# Shaping a nanobody against a mycobacterial STAS domain

The target is a STAS domain-containing protein from Mycobacteriaceae.

Target sequence: MATPLTLNTDRGSDGAHRLTAVGEIDLSNIEVFKRALSDANAGTRDPITIDLSAVKYVDSAGINALFDQADAVDQLHVIVHPLLVRVLTVSGFSKIATVEAAASDGERN

Starting nanobody, numbered sequentially along the chain: QVQLQESGGGLVQPGGSLRLSCAASGFTSSNSLMYWVRQAPEKGLEWVSTILGKGGRTYYKDSVKGRFTVSRDNAKNTLYLQMNSLKPEDAAQYYCARLPSLTYDPDYRGQGTQVTVSS

In silico complex, binder last:
């Protein structure tokens, strides 16, 4: 059984493509995650926002996918749980993509 | 058990070169995202360079682009940082690290190796 992951695509208020994930990202569901990323902008280089505010675990496969996505689009914006901001910063990901801490509102559990 | 051991630091004059090594054990480094960070006295950790596990794509802090090169020798399970044209602002304790996941996990990094650049 694959690790539970819920993916939803829409547009943000600025019209940018947006992918929202809930659950955990690991090798068992990485291909579903990658497909959703490609589908969110129809495989173009159009900017994407990835909302990972409800994701507390991403393994190495997921991390590699985030780096690859930053190279695949003109602008990548990632919203993450506050606990994960430091890890993305120390690894250098925040230098190639925009990283935003999720709001401190607990409603996004 | 995962272990990382940095070596190759030392004292150099401005413009000099050093090659740092990071010997890895307890995991296959070619499959892991690895990175170099540095810390000068009384400063926070500063990201220097990253190498991805698959594909081997590399990334650099702007101030070291063209001077530093990160690489990996898979046969030796070892990460390298070639540092050329060293400047006084590059002086720091250098650490290599592995990023296995974005979770509650301590960063795996070694004890570091000191780079000193003096006139």
């Amino acid at each position: 059984m694959a690790t539970p992951l819920t993916l939803n695509t829409d547009r943000g208020s600025d019209g940018a493509h947006r992918l929202t994930a809930v659950g955990e990202i690991d090798l068992s569901n990485i291909e579903v995650f990658k497909r959703a990323l490609s589908d969110a902008n129809a495989g173009t280089r159009d900017p994407i926002t990835i909302d990972l505010s409800a994701v507390k675990y991403v393994d190495s496969a997921g991390i590699n996918a985030l780096f690859d996505q930053a190279d695949a689009v003109d602008q990548l914006h990632v919203i993450v749980h506050p606990l994960l901001v430091r890890v993305l910063t120390v690894s250098g990901f925040s230098k190639i993509a925009t990283v935003e801490a999720a709001a401190s509102d607990g409603e996004r559990n | 058990q995962v272990q990382l051991q940095e070596s190759g630091g030392g004292l150099v004059q401005p413009g000099g070169s050093l090659r740092l090594s990071c010997a890895a054990s307890g995991f296959t480094s070619s499959n892991s995202l690895m990175y170099w960070v540095r810390q000068a006295p009384e400063k926070g950790l500063e990201w220097v360079s990253t190498i991805l596990g698959k594909g081997g794509r590399t990334y650099y802090k702007d101030s070291v682009k063209g001077r530093f090169t990160v690489s990996r020798d898979n046969a030796k399970n070892t990460l390298y940082l070639q540092m050329n044209s060293l400047k006084p602002e590059d002086a720091a304790q250098y650490y290599c690290a592995r990023l296995p996941s974005l979770t509650y996990d301590p960063d795996y990094r070694g004890q570091g190796t000191q780079v000193t650049v003096s006139s």

Nothing here is measured: all structures and effects on binding are a model's predictions.

## Polar contacts and the CDR3 loop

Q: What happens when the binder takes Arg57 to Asn and Tyr59 to Asn in CDR2, plus Asp107 to Asn in CDR3?

A: The step is predicted to be very damaging. In the baseline, the best design so far, Arg57 forms salt bridges with target Asp68 and Asp71, and Asp107 with target Arg86. Tyr59 rests on target Phe67 and Ile96 and hydrogen-bonds to Asp71. Short, neutral asparagines probably cannot stand in, though the variant has no reliable placement to confirm this.

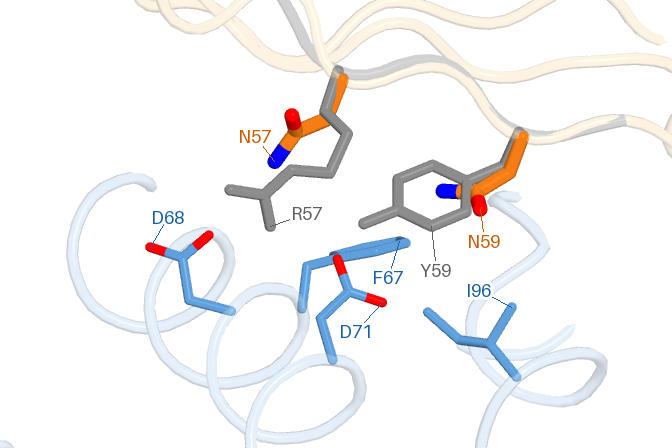
Tyr59 to Asn and Arg57 to Asn are overlaid on the baseline pose, with old side chains gray, new ones orange and target Phe67, Asp68, Asp71 and Ile96 blue. These views use one predicted model apiece and draw its polar contacts as dashes; a bond that most other predictions lack is treated as absent in the text.

Q: What about Thr50 to Glu in CDR2, with Ser101 to Val and Thr103 to Met in CDR3?

A: This design is far less likely to bind, by the model, and its position is uncertain. Baseline Thr50 hydrogen-bonds to the backbone of target Ser91, while Ser101 and Thr103 lie against target Tyr57. A longer, charged glutamate may fit poorly, but its effect is not isolated.

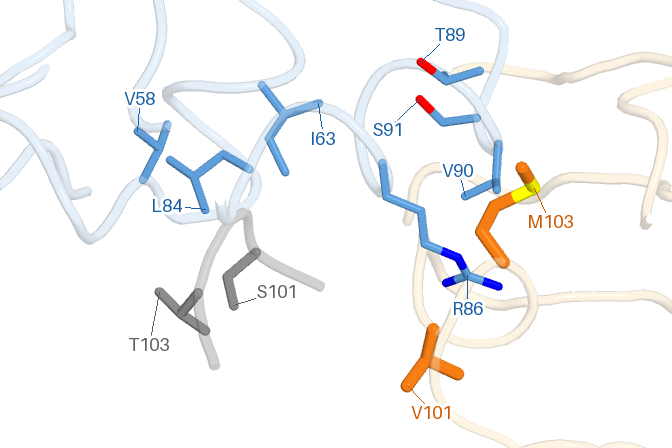
Ser101 to Val and Thr103 to Met are overlaid on the baseline pose, with target Val58, Ile63 and Leu84.

Q: How does Leu33 to Asn in CDR1 fare with Leu99 to Tyr and Leu102 to Arg in CDR3?

A: A much weaker binder is expected. The leucines cover hydrophobic target residues: Leu33 meets Phe67, Leu99 meets Ile63 and Val87, and Leu102 nestles among Val58, Ile63, Val87 and Leu88. No dependable pose emerges, but burying polar or charged groups there is probably costly.

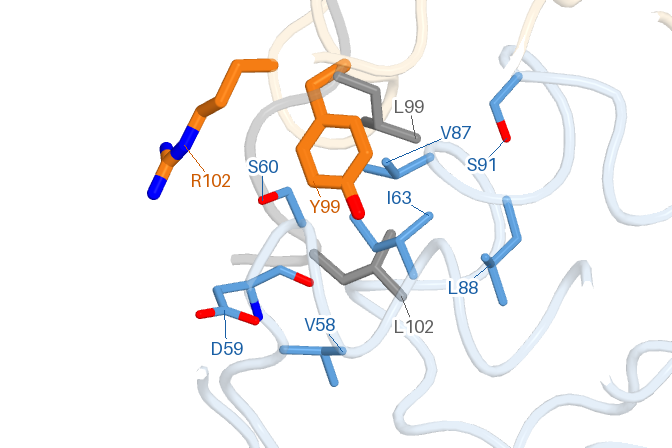
Leu102 to Arg and Leu99 to Tyr are overlaid on the baseline pose, with target Val58, Ile63, Val87 and Leu88.

Q: And Tyr35 to Asn in CDR1, with Pro100 to Arg and Leu102 to Arg?

A: The predicted effect is negative. Baseline Tyr35 leans on target Val90 and Ser91, while Pro100 and Leu102 make backbone hydrogen bonds to target Ser60 and Val58, respectively. The variant cannot be placed with confidence, so lost hydrophobic packing is only a plausible cause.

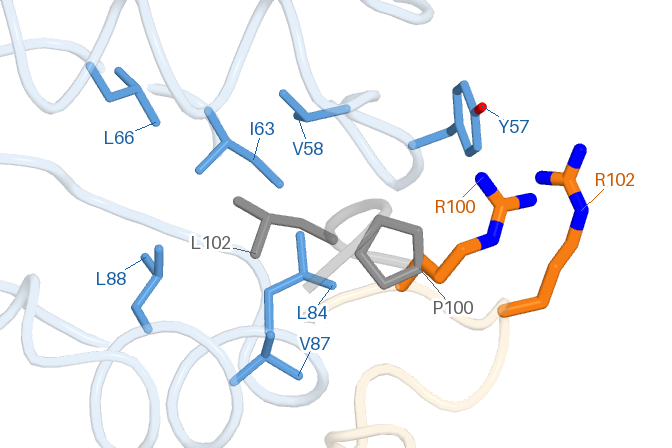
Leu102 to Arg and Pro100 to Arg are overlaid on the baseline pose, with target Tyr57, Val58 and Ile63.

## Along the target's helices

Q: What does Leu52 to Thr in CDR2 do alone?

A: It makes binding less likely, by the model. Either residue touches target Phe67, but the smaller, more polar threonine presumably covers the aromatic ring less well.

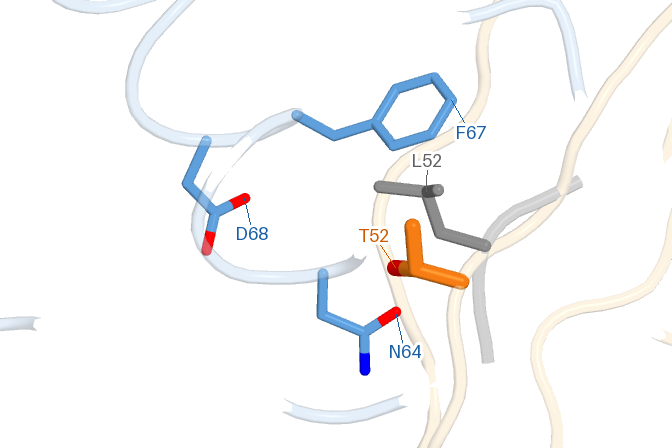
Leu52 to Thr appears with target Asn64, Phe67 and Asp68.

Q: What follows from Tyr35 to Lys, Pro100 to Asn and Asp107 to Asn?

A: The combination is predicted to be highly damaging. It puts a charge where a ring meets target Val90 and Ser91, loosens the loop beside target Ser60 and neutralizes the partner of target Arg86. Any of these could matter, and there is no trustworthy pose to inspect.

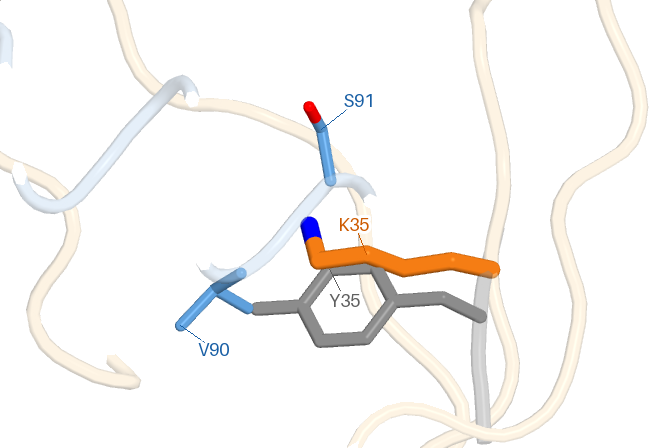
Tyr35 to Lys is shown with target Val90 and Ser91.

Q: How does Arg57 to Lys compare with the baseline?

A: It is predicted to be tolerated, with no clear gain, so the starting design remains the baseline. Lysine keeps the salt bridge to target Asp71 but not Asp68, and binder Leu33 picks up target Ile63. The Asp68 pairing therefore looks dispensable.

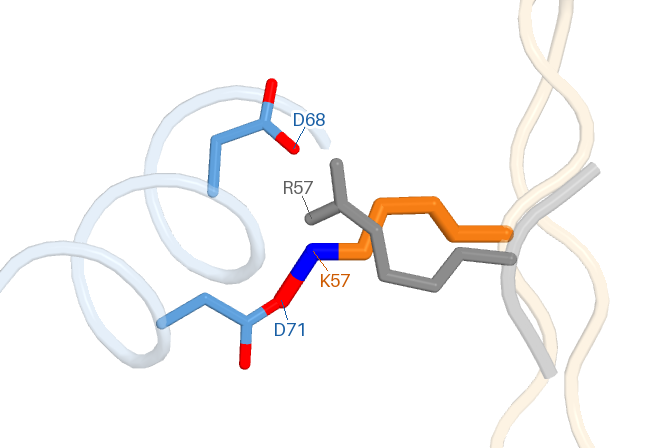
Arg57 to Lys appears with target Asp68 and Asp71.

## Around target Ser60 and Asn64

Q: What comes of Pro100 to Glu in CDR3?

A: The design is expected to be a much stronger binder and becomes the baseline. The backbone hydrogen bond to target Ser60 persists, and the glutamate side chain gains no partner. Elsewhere, binder Leu33 now reaches target Ile63, and binder Val37 reaches target Val90. Removing proline's rigid ring may let the nanobody settle better, though the local contacts do not explain so large a gain.

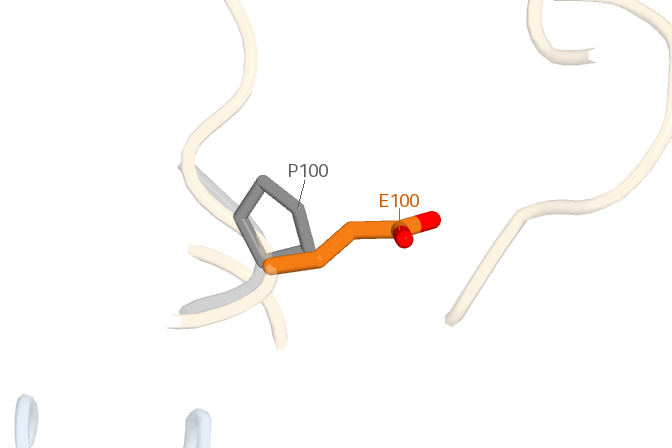
Pro100 to Glu is shown with no target residue near enough to draw.

Q: What if CDR2 takes Leu52 to Gly, Lys54 to Glu and Arg57 to Leu?

A: This step is predicted to be damaging. Gly52 gives up target Phe67 and only grazes Asn64, Glu54 loses lysine's faint touch on that asparagine, and Leu57 meets target Asp71 without a salt bridge. Binder Leu33 gains target Asn64, while Leu99 loses target Val87. Reduced packing and lost charge pairing may both contribute.

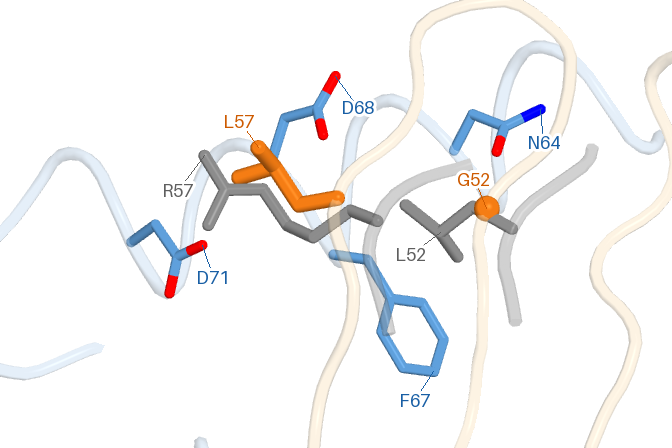
Arg57 to Leu and Leu52 to Gly appear with target Asn64, Phe67, Asp68 and Asp71.

Q: How do Ser29 to Asp in CDR1, Gly55 to Arg in CDR2 and Thr103 to Ser in CDR3 fare?

A: Together they are predicted to be advantageous, and all three enter the baseline. Asp29 hydrogen-bonds to target Ser60, whereas Ser29 has no lasting contact. Position 55 still has no steady partner, and Ser103 stays against target Tyr57. Carboxylates are good hydrogen-bond acceptors, so the new bond is a plausible explanation, but no variant tests it alone.

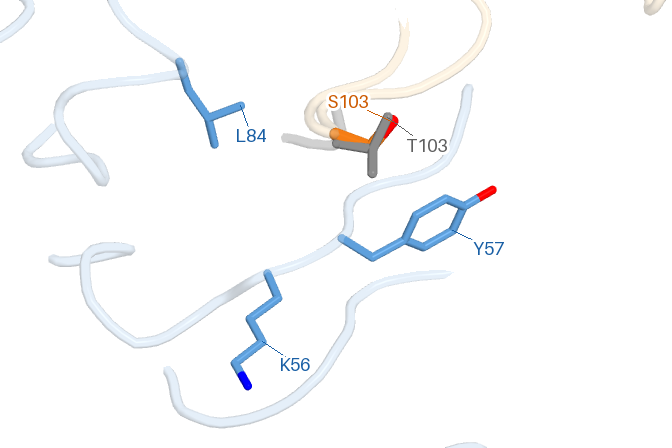
Thr103 to Ser is shown with target Lys56, Tyr57 and Leu84.

## The patch around target Phe67

Q: What is the effect of Leu33 to Val, Leu52 to Thr and Arg57 to Lys?

A: The predicted effect is neutral, and the baseline stays. Val33 still touches target Ile63 and Phe67, Thr52 still meets Phe67, and Lys57 pairs with target Asp71. The backbone of binder Gly53 gains a hydrogen bond to target Asn64, while Leu99 trades target Val87 for Ser91.

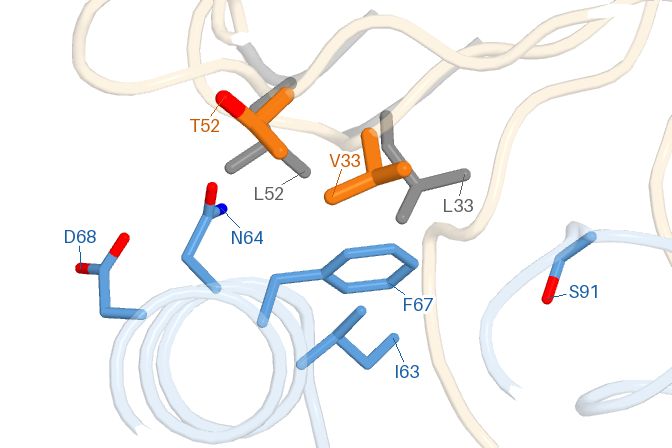
Leu33 to Val and Leu52 to Thr appear with target Ile63, Asn64 and Phe67.

Q: And Ser32 to Ala in CDR1, alongside Leu52 to Thr and Arg57 to Lys?

A: Binding is about as likely as before, by the model, and nothing is carried forward. Position 32 only brushes target Ser60 either way, and contacts with target Phe67 and Asp71 survive. The bond from binder Gly53 to target Asn64 appears again, perhaps offsetting the cost that Thr52 shows alone.

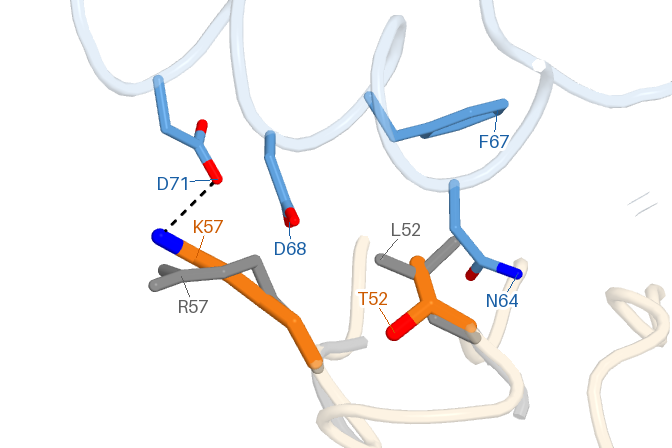
Leu52 to Thr and Arg57 to Lys are shown with target Asn64, Phe67, Asp68 and Asp71.

## The binder's tyrosines and their surroundings

Q: What does Tyr104 to Val do in CDR3?

A: A weaker binder is expected. Tyrosine spreads across target His81, Leu83 and Leu84, whereas valine reaches only Leu83. This patch seems to need size as well as hydrophobicity.

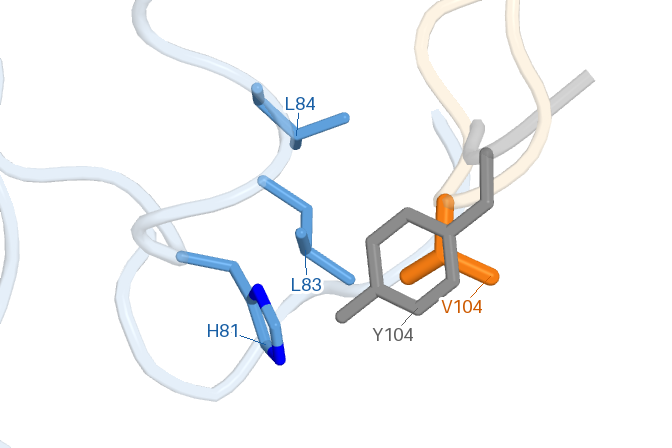
Tyr104 to Val appears with target His81, Leu83 and Leu84.

Q: What about Tyr59 to Phe in CDR2?

A: The predicted effect is strongly negative. The ring still sits on target Phe67 and Ile96, but the hydrogen bond to target Asp71 is gone. Since only a hydroxyl is removed, this is good evidence that the bond matters in the model.

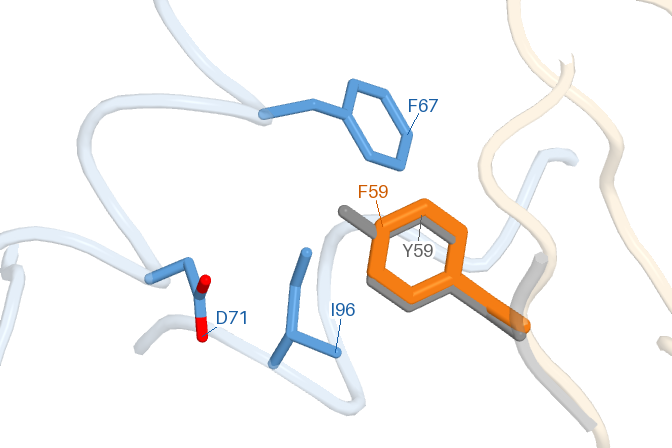
Tyr59 to Phe is shown with target Phe67, Asp71 and Ile96.

Q: How do Ser32 to Ala, Arg57 to Lys and Asp107 to Glu fare together?

A: They are predicted to be tolerated, leaving the baseline unchanged. Ala32 skims target Ser60 as serine does, and Lys57 preserves the bridge to target Asp71. Asp107 by now only grazes target Val87, so little seems lost when Glu107 makes no consistent contact.

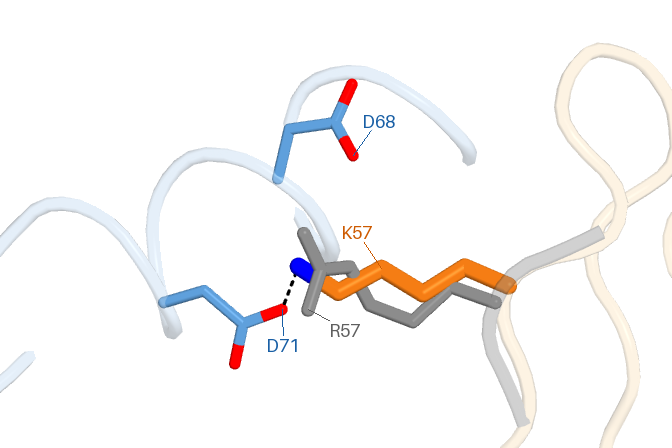
Arg57 to Lys is drawn with target Asp68 and Asp71.

Q: What happens with Tyr59 to Glu, Leu99 to Trp and Ser101 to Thr?

A: Binding becomes far less likely, by the model. Glu59 keeps target Ile96 but loses Phe67 and the bond to Asp71, which its charge may repel. Trp99 adds target Leu88 and Ser91 to leucine's contacts, and Thr101 stays on target Tyr57.

Elsewhere, binder Arg57 bonds to the backbone of target Phe67, and binder Asp62 pairs with target Lys95. However, binder Trp47 loses its hydrogen bond to target Ser91, and Thr50 leaves target Phe67. The new contacts apparently cannot make up for the losses.

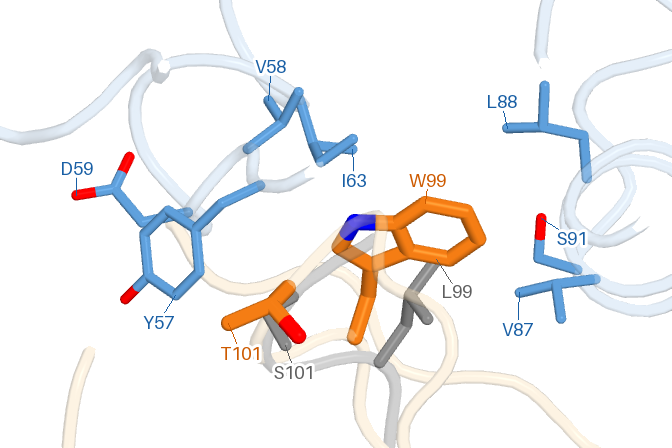
Leu99 to Trp and Ser101 to Thr appear with target Tyr57, Ile63, Val87, Leu88 and Ser91.

Q: What does Arg57 to Lys do alone on the present baseline?

A: Predicted binding is essentially unchanged, and arginine stays. Both side chains lie against target Asp71 and form a salt bridge with it, suggesting that either positive group serves.

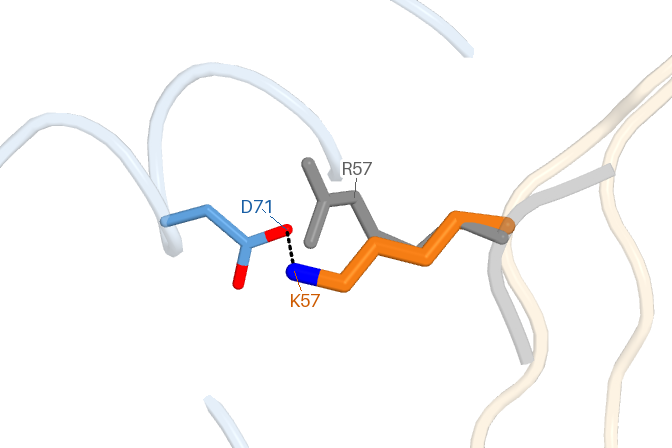
Arg57 to Lys is shown beside target Asp71.

Q: What comes of Tyr35 to Gln in CDR1?

A: The replacement is predicted to be severely damaging. Glutamine hydrogen-bonds to the backbone of target Val90 but gives up the ring's packing against Val90 and Ser91. Binder Thr50 and Arg57 also lose packing against target Phe67 and Asp71, respectively, so the ring may help seat the wider interface.

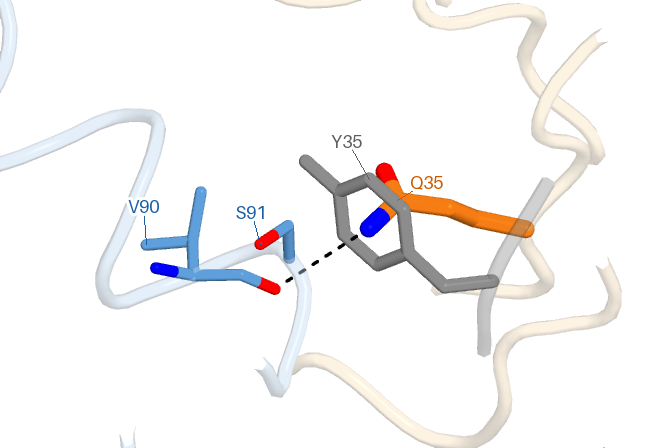
Tyr35 to Gln appears with target Val90 and Ser91.

## What this target wants from a binder

The best design carries Ser29 to Asp, Gly55 to Arg, Pro100 to Glu and Thr103 to Ser. It is expected to be a much stronger binder than the start, and its interface is confidently modelled.

Final sequence: QVQLQESGGGLVQPGGSLRLSCAASGFTDSNSLMYWVRQAPEKGLEWVSTILGKRGRTYYKDSVKGRFTVSRDNAKNTLYLQMNSLKPEDAAQYYCARLESLSYDPDYRGQGTQVTVSS

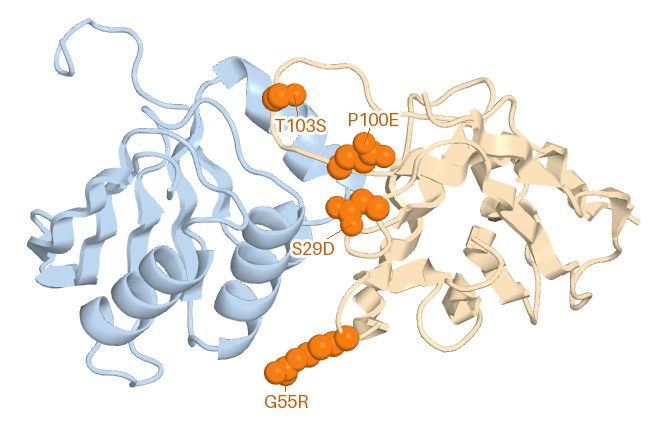
The final complex shows the target in pale blue, the binder in pale orange and side chains that differ from the start as orange spheres.

The predictions favor aromatic and hydrophobic cover for the target's helices. Single replacements support Tyr35 on target Val90 and Ser91, Tyr104 across target His81, Leu83 and Leu84, and Tyr59 on target Phe67 and Ile96, with its hydroxyl bonded to Asp71. Leucine is preferred at binder position 52, although threonine passes in some combinations. Grouped replacements suggest keeping nonpolar side chains at positions 33, 99 and 102.

Around this core, the model favors glutamate over proline at 100 and accepts arginine or lysine at 57, opposite target Asp71. The best design also has hydrogen bonds from Asp29 to target Ser60, from Trp47 and Thr50 to the backbone of target Ser91, and from the CDR3 backbone to target Val58 and Ser60.

The predictions argue against shrinking the interface tyrosines, removing the hydroxyl of Tyr59 or putting charges into the hydrophobic core.